# Designing a minibinder against a WYL domain-containing protein

The target is a WYL domain-containing protein from Bacillota, possibly a single domain of it. Its binding site combines an exposed strand edge, the neighbouring N-terminal helix and a leucine-bearing loop. All structures and binding effects described here are computed predictions, not measurements.

Target sequence: MKISDIQYAILNKHVISFYYFNSELRKSEREIEPLRLVFKSHAWYIVGHCRDREEIRIFRLSRIKHLKVTEETFERELSSDYLLTSECKEECNFPVLKLKFSTEIAHRLYDEFQEDQVCLCDDGNYYVTVQYELNNWTFNYLLSFGKYVEIIEPEIARTMLKERAADIVKIYM

Starting binder, 69 residues: MEDEDIRIEFLFELFNGERELVVLSPKDGEEFMEFLEEYEKNGRLIPMSKVFRKYLKKAKSVRIYFRRN

Structure prediction before any mutation:
Amino acid sequence: MKISDIQYAILNKHVISFYYFNSELRKSEREIEPLRLVFKSHAWYIVGHCRDREEIRIFRLSRIKHLKVTEETFERELSSDYLLTSECKEECNFPVLKLKFSTEIAHRLYDEFQEDQVCLCDDGNYYVTVQYELNNWTFNYLLSFGKYVEIIEPEIARTMLKERAADIVKIYM
Amino acid sequence: MEDEDIRIEFLFELFNGERELVVLSPKDGEEFMEFLEEYEKNGRLIPMSKVFRKYLKKAKSVRIYFRRN
Repeated sequence: MKISDIQYAILNKHVISFYYFNSELRKSEREIEPLRLVFKSHAWYIVGHCRDREEIRIFRLSRIKHLKVTEETFERELSSDYLLTSECKEECNFPVLKLKFSTEIAHRLYDEFQEDQVCLCDDGNYYVTVQYELNNWTFNYLLSFGKYVEIIEPEIARTMLKERAADIVKIYM
Repeated sequence: MEDEDIRIEFLFELFNGERELVVLSPKDGEEFMEFLEEYEKNGRLIPMSKVFRKYLKKAKSVRIYFRRN
């Protein structure tokens, strides 16, 4: 896949076709109107209007194979503001994580989240809800808080963080 | 030469929710495209450039715009 083809297609409004592999390794052929390139959760995504679904979707770049720029053009434009919200439907799974932070790390929360994202609750702890892919960046980011963060949900994310911490301990045993 | 009319813009969304717009020079734009090609080939490392690295510690996400001058 040539990244320059993606740049060309976005700039000149050409429809692209490719095979897309979901998290279960199922292949599907997709045809999209590519609108924007996005970096999020340390992965690259193409945002585009999916012609099969007739709606805007987000595609992980690493799951795209055999990308071709077609001769067909489109006129659709994407508003500069609306895709920073979670209004786009994702072709990849971004589970909702509920995070609990102890007071010792509060100063960092206000540097890294807006005040309306952080809930200081009656128990004296701070709660934040995020939608992150369960990837290396997410767990490395959470580990950067040390013992001052706990994943409340989902259980699979709690287990994955626990296993990573156990692997670190094993290096020093 | 052939890409002189194209500029690349980064719109960073910072962890504190603020947004910062960066317009890349042609040289920085070429550097970015080279890094992105290497990222795709290797599949593991995020691209690093002088402009992009400045924001890595602060950025939640970045939107990439391709514009004609």

Residues belong to the binder unless labelled as the target's. In the starting model, the binder's third strand pairs with the target's strand edge: V62 and I64 make backbone hydrogen bonds to target F39 and L37, respectively. The binder's first helix covers target I3 and W44, while F66 lies against target Q7, I10 and L37.

## Round 1: Y65F

Y65, on the third strand, rests against target R36 and hydrogen bonds to the backbone of target S80. The mutation Y65F removes its hydroxyl.

This is expected to enhance affinity, and it is kept. F65 contacts both target residues without the hydrogen bond. The ring probably supplies the useful packing, while the hydroxyl may not repay the cost of leaving water.

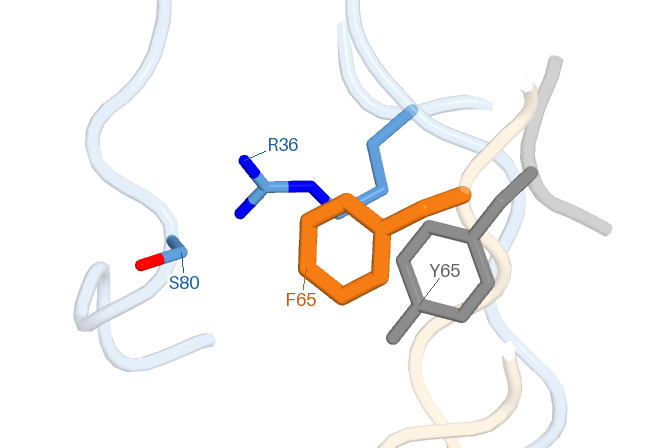
Y65F beside target R36 and S80, with the old side chain gray, the new one orange and target residues blue. These views use one predicted model apiece and draw its polar contacts as dashes; the description keeps to bonds found in a majority of the models.

## Round 2: R44H

R44H replaces a loop arginine that has no lasting contact with the target.

Predicted affinity is essentially unchanged, so R44 stays. H44 reaches target N140, while L56 loses touch with target F39. The two changes may offset each other, or both may matter little.

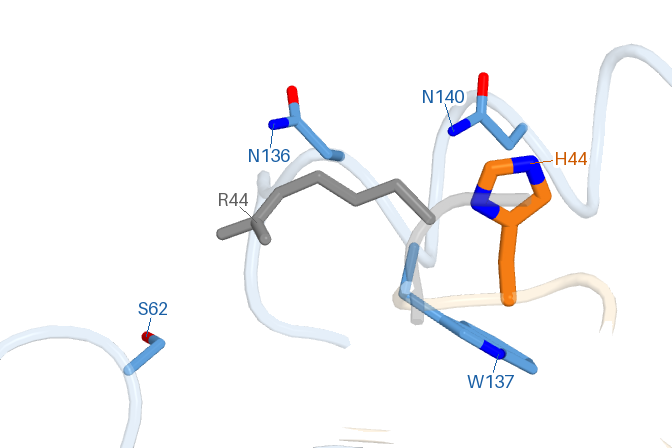
R44H with target S62, N136, W137 and N140.

## Round 3: E37Q and S61Q

E37Q alters a first-helix residue that touches target I3 and hydrogen bonds to its backbone. S61Q lengthens a third-strand residue lying against target K40.

The pair is predicted to bind more tightly and joins the best design so far. Q37 adds a hydrogen bond to the backbone of target M1. Q61 spans target V38, K40, L83 and L84, bonding to the backbone of the last. E13 also meets target L83, and R63 bonds to the backbone of target D81. Glutamine's reach into the target loop is a plausible benefit, though neither mutation is tested alone.

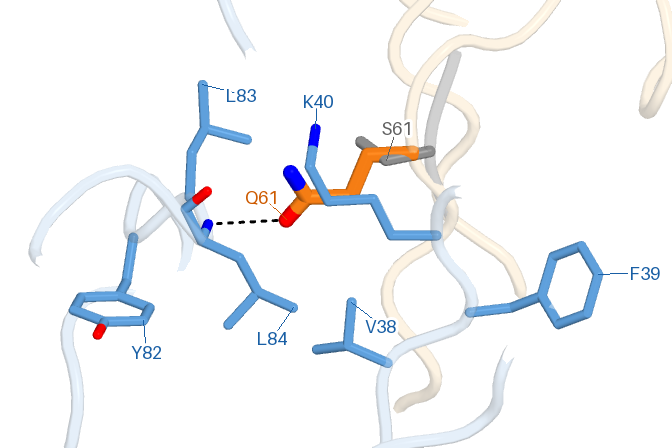
S61Q among target V38, F39, K40, Y82, L83 and L84, with the old binder overlaid on the new pose.

## Round 4: F52N and L56A

In the second helix, F52 touches target W44 and L56 touches target F39. F52N makes the first polar, and L56A shortens the second.

Expected affinity falls sharply, and both are discarded. The model finds no reliable bound arrangement. Losing hydrophobic bulk could uncover the target's aromatic patch, loosen the binder's own core, or both.

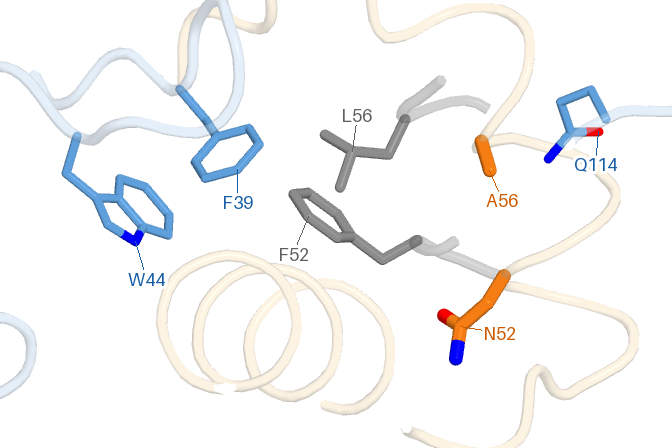
F52N and L56A with target F39, W44 and Q114.

## Round 5: F66Y and R67S

F66Y adds a hydroxyl to the third-strand ring now nestled among target Q7, I10 and L11. R67S shortens its neighbour, which only grazes target L11.

This variant is predicted to bind far more weakly and is dropped. It cannot be placed on the target with confidence. A hydroxyl may fit poorly in that largely nonpolar spot, but the serine could also be responsible.

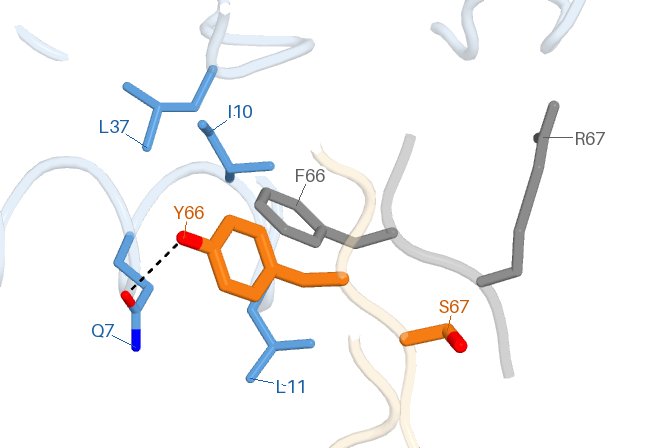
F66Y and R67S with target Q7, I10, L11 and L37.

## Round 6: Q61R

Q61R puts a positive charge where glutamine touches target V38, K40, L83 and L84 and bonds to the loop's backbone.

The mutation is expected to reduce affinity greatly, so Q61 remains. R61 still touches target V38 and K40 but gives up the loop, and Q37 loses its hydrogen bonds to the target. The lost loop contacts and repulsion from nearby target K40 are likely causes.

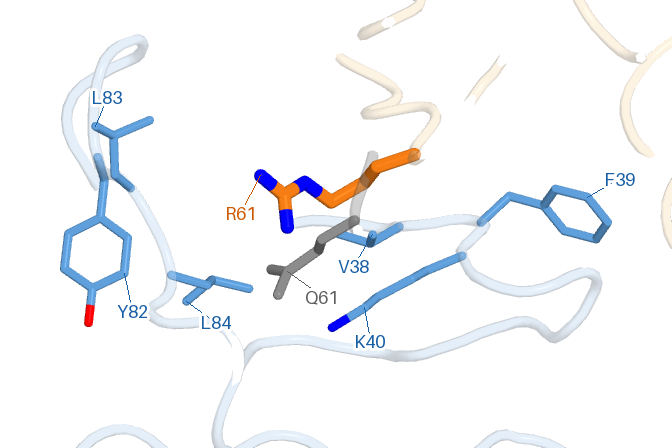
Q61R among target V38, F39, K40, Y82, L83 and L84.

## Round 7: L56F and Q61I

L56F enlarges the second-helix side chain on target F39. Q61I substitutes a branched, nonpolar residue for the glutamine bridging the target's strand and loop.

Weaker binding is predicted, and neither is kept. The binder shifts, with F56 still on target F39 and I61 touching only target K40. Isoleucine's side chain cannot hydrogen bond to target L84, which again suggests that the loop contact matters, although L56F may contribute.

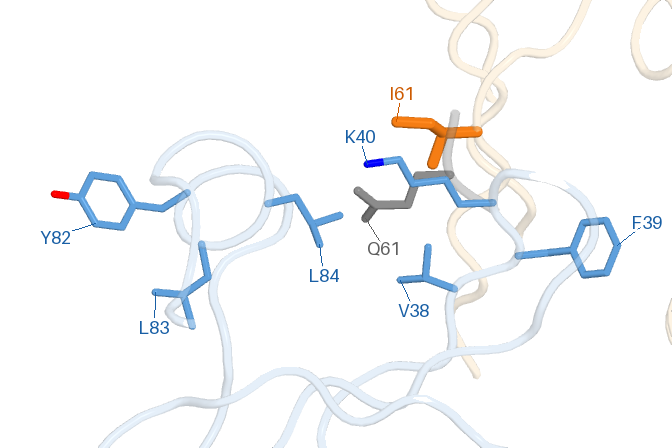
Q61I among target V38, F39, K40, Y82, L83 and L84.

## Round 8: I6L and E13F

I6L and E13F both change the first strand, where I6 meets target L11 and E13 meets target L83.

Together they are expected to reduce affinity substantially and are set aside. L6 retains target L11, but F13 finds no stable partner. The binder moves, and Q37 loses its bonds to the target's N-terminus. The missing contact with target L83 may matter, as may leucine's lower preference for strands.

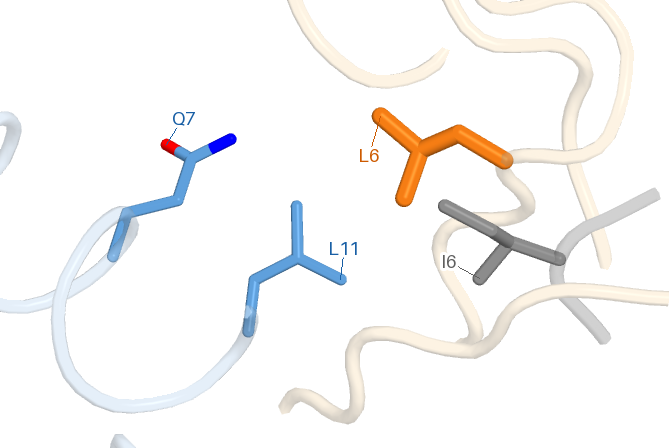
I6L beside target Q7 and L11.

## Round 9: K58M

K58, in the second helix, lies against target Q114. K58M removes its charge while keeping a long side chain.

The mutant is predicted to bind more weakly, so K58 stays. M58 makes no persistent contact, and the binder's first helix settles differently around target F39 and W44. The charge may help orient the binder, but the contacts do not establish a cause.

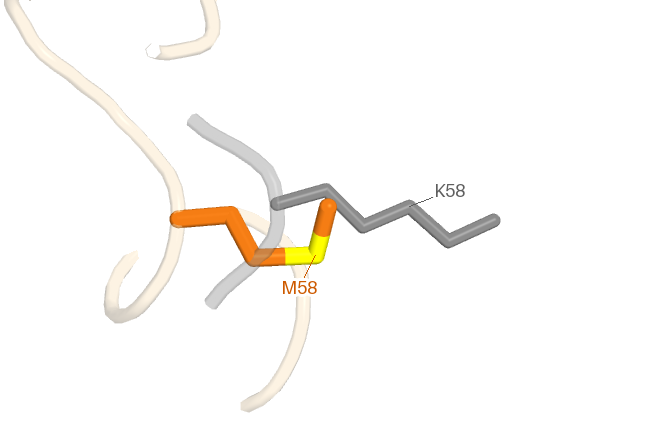
K58M, with the old binder overlaid on the new pose and no target residue near enough to draw.

## Round 10: V62I and R63H

V62I enlarges a third-strand residue whose backbone pairs with target F39. R63H replaces an arginine that touches target R36 and L83 and bonds to the backbones of target S80 and D81.

The prediction is tighter binding, and both enter the best design so far. I62 keeps the backbone bond and adds side-chain contact with target F39. H63 hydrogen bonds to target R36 and sits against it and target V38, Y82 and L83. R19 also reaches target L83. Fuller packing and less positive charge beside target R36 could each help. K58 leaves target Q114, so that contact appears dispensable.

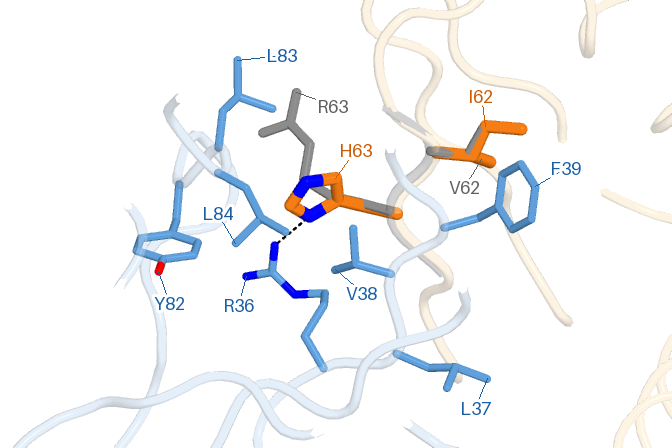
R63H and V62I with target R36, L37, V38, F39, Y82, L83 and L84, the old binder overlaid on the new pose.

## Round 11: N16E and R19K

N16E adds a negative charge at a loop position with no regular target partner. R19K changes the second-strand residue touching target L83.

A large loss of affinity is expected, and the pair is rejected. E16 remains unengaged, while K19 touches target L84 instead. The binder shifts, and E13 also leaves target L83. Poorer coverage of that leucine may contribute, but hardly explains the size of the effect.

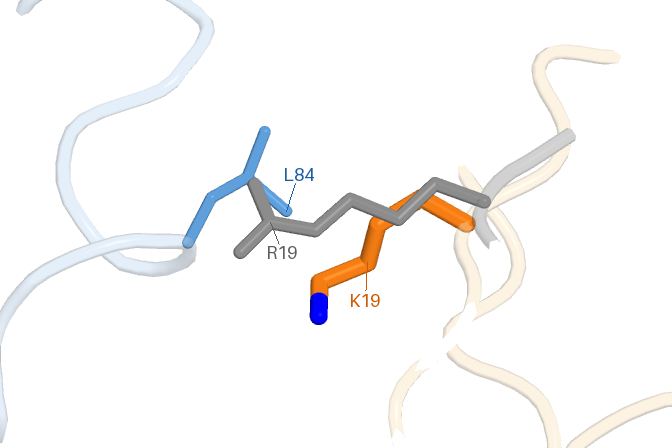
R19K near target L84, with the old binder overlaid on the new pose.

## Round 12: I6L and K60Y

I6L again changes the residue on target L11. It comes with K60Y, at a third-strand position that only brushes target K40 and S41.

This combination is predicted to bind more weakly and is not carried forward. L6 keeps its contact, Y60 leans on target K40, and the binder is displaced. Both variants containing L6 fare poorly, which casts suspicion on it without isolating it.

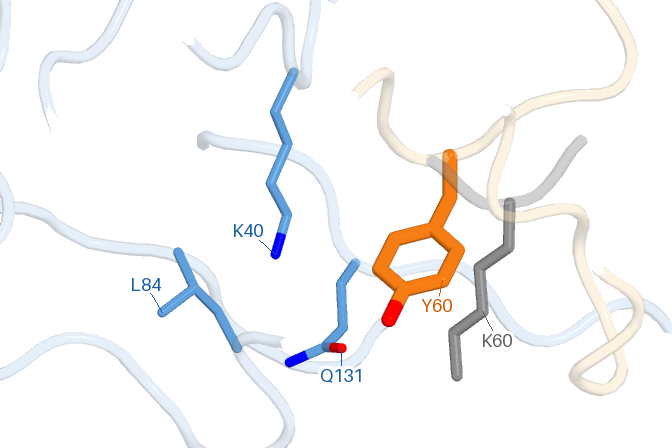
K60Y with target K40, L84 and Q131, the old binder overlaid on the new pose.

## Round 13: F15Q and H63I

F15Q changes a loop residue with no consistent target contact. H63I replaces the histidine that bonds to target R36 and touches target V38, Y82 and L83.

These mutations are expected to reduce affinity, leaving the best design so far unchanged. Q15 gains no partner. I63 holds target V38 and L83 but loses target R36 and Y82, suggesting that a polar ring suits this spot better than nonpolar bulk alone. An effect of F15Q cannot be excluded.

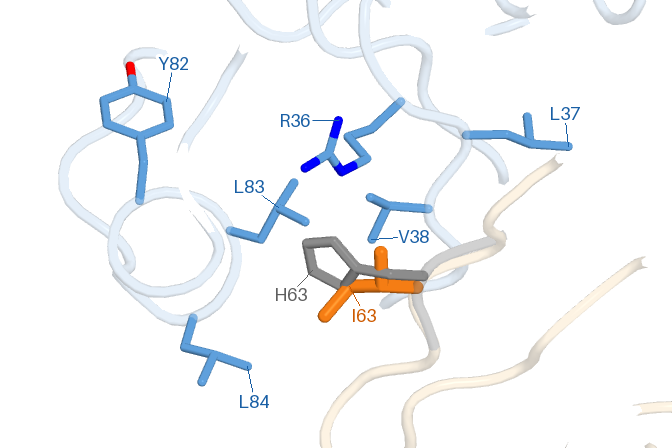
H63I among target R36, L37, V38, Y82, L83 and L84.

## Round 14: P26K and K60S

P26K replaces a first-helix proline that has no sustained target contact. K60S shortens the lysine skimming target K40 and S41.

The design is predicted to bind more tightly, and both are kept. K26 only grazes target Q7, and S60 is as peripheral as the lysine was. The binder repositions: E30 hydrogen bonds to target Q7, M33 moves from target I3 to target W44, and L36 meets target F39, while R19 and F32 lose contacts. The benefit may be indirect, perhaps through a change in the helix. Similar shifts accompany earlier predicted losses, so movement alone does not explain it.

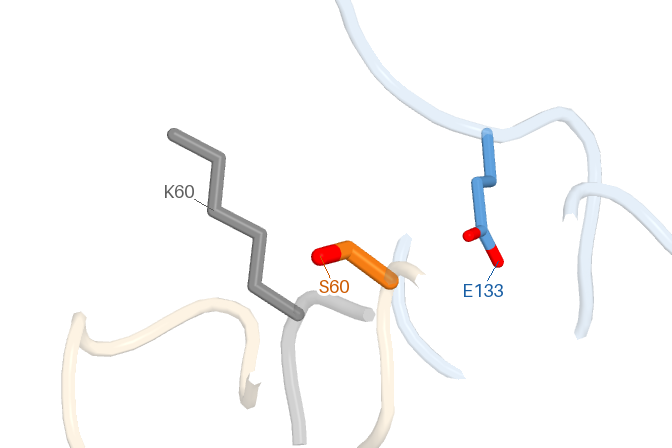
K60S with target E133, the old binder overlaid on the new pose.

## Round 15: E13I and M33L

E13I removes the charge from the first-strand residue on target L83. M33L changes the first-helix residue on target W44.

Affinity is expected to stay about level, and neither is adopted. Both new side chains keep the same partners, which suggests that these contacts tolerate some variation in shape.

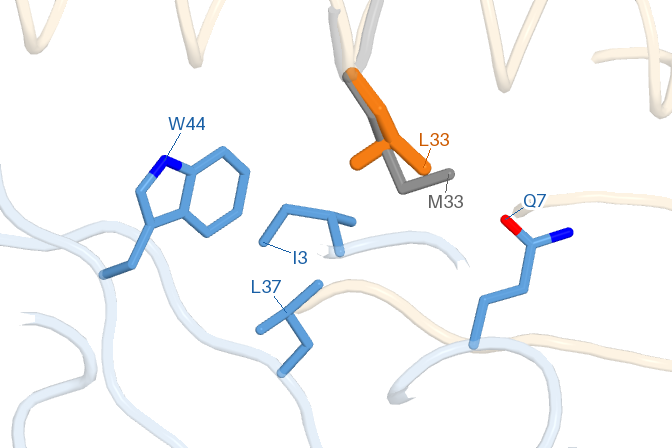
M33L with target I3, Q7, L37 and W44, the old binder overlaid on the new pose.

## The resulting design

The best design overall comes from round 14 and carries P26K, E37Q, K60S, S61Q, V62I, R63H and Y65F. It is predicted to bind far more tightly than the starting binder, with a confidently modelled interface.

Final sequence: MEDEDIRIEFLFELFNGERELVVLSKKDGEEFMEFLQEYEKNGRLIPMSKVFRKYLKKASQIHIFFRRN

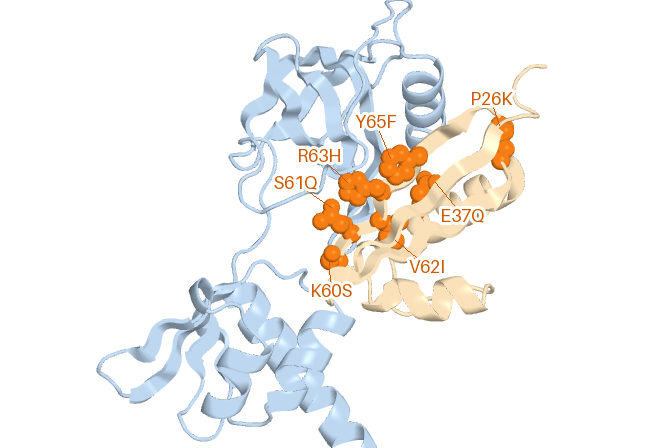
The whole final complex, with the target pale blue, the binder pale orange and side chains that differ from the start as orange spheres.

## What this target wants from a binder

The predictions favor a strand that pairs with target L37 and F39, with isoleucines at binder positions 62 and 64 against target F39 and W44. Along it, they prefer glutamine at 61 to reach the backbone of target L84, histidine at 63 to engage target R36 and Y82, and phenylalanines at 65 and 66. Around the strand, M33, L36, Q37 and Y39 cover the target's aromatic patch, while I6, E30 and R68 hold its N-terminal helix.

The clearest things to avoid are arginine at 61, beside target K40, and methionine at 58. Paired mutations also argue, less specifically, against stripping hydrophobic bulk from 52 and 56, adding a hydroxyl at 66, placing isoleucine at 61 or 63, using leucine at 6, or combining N16E with R19K.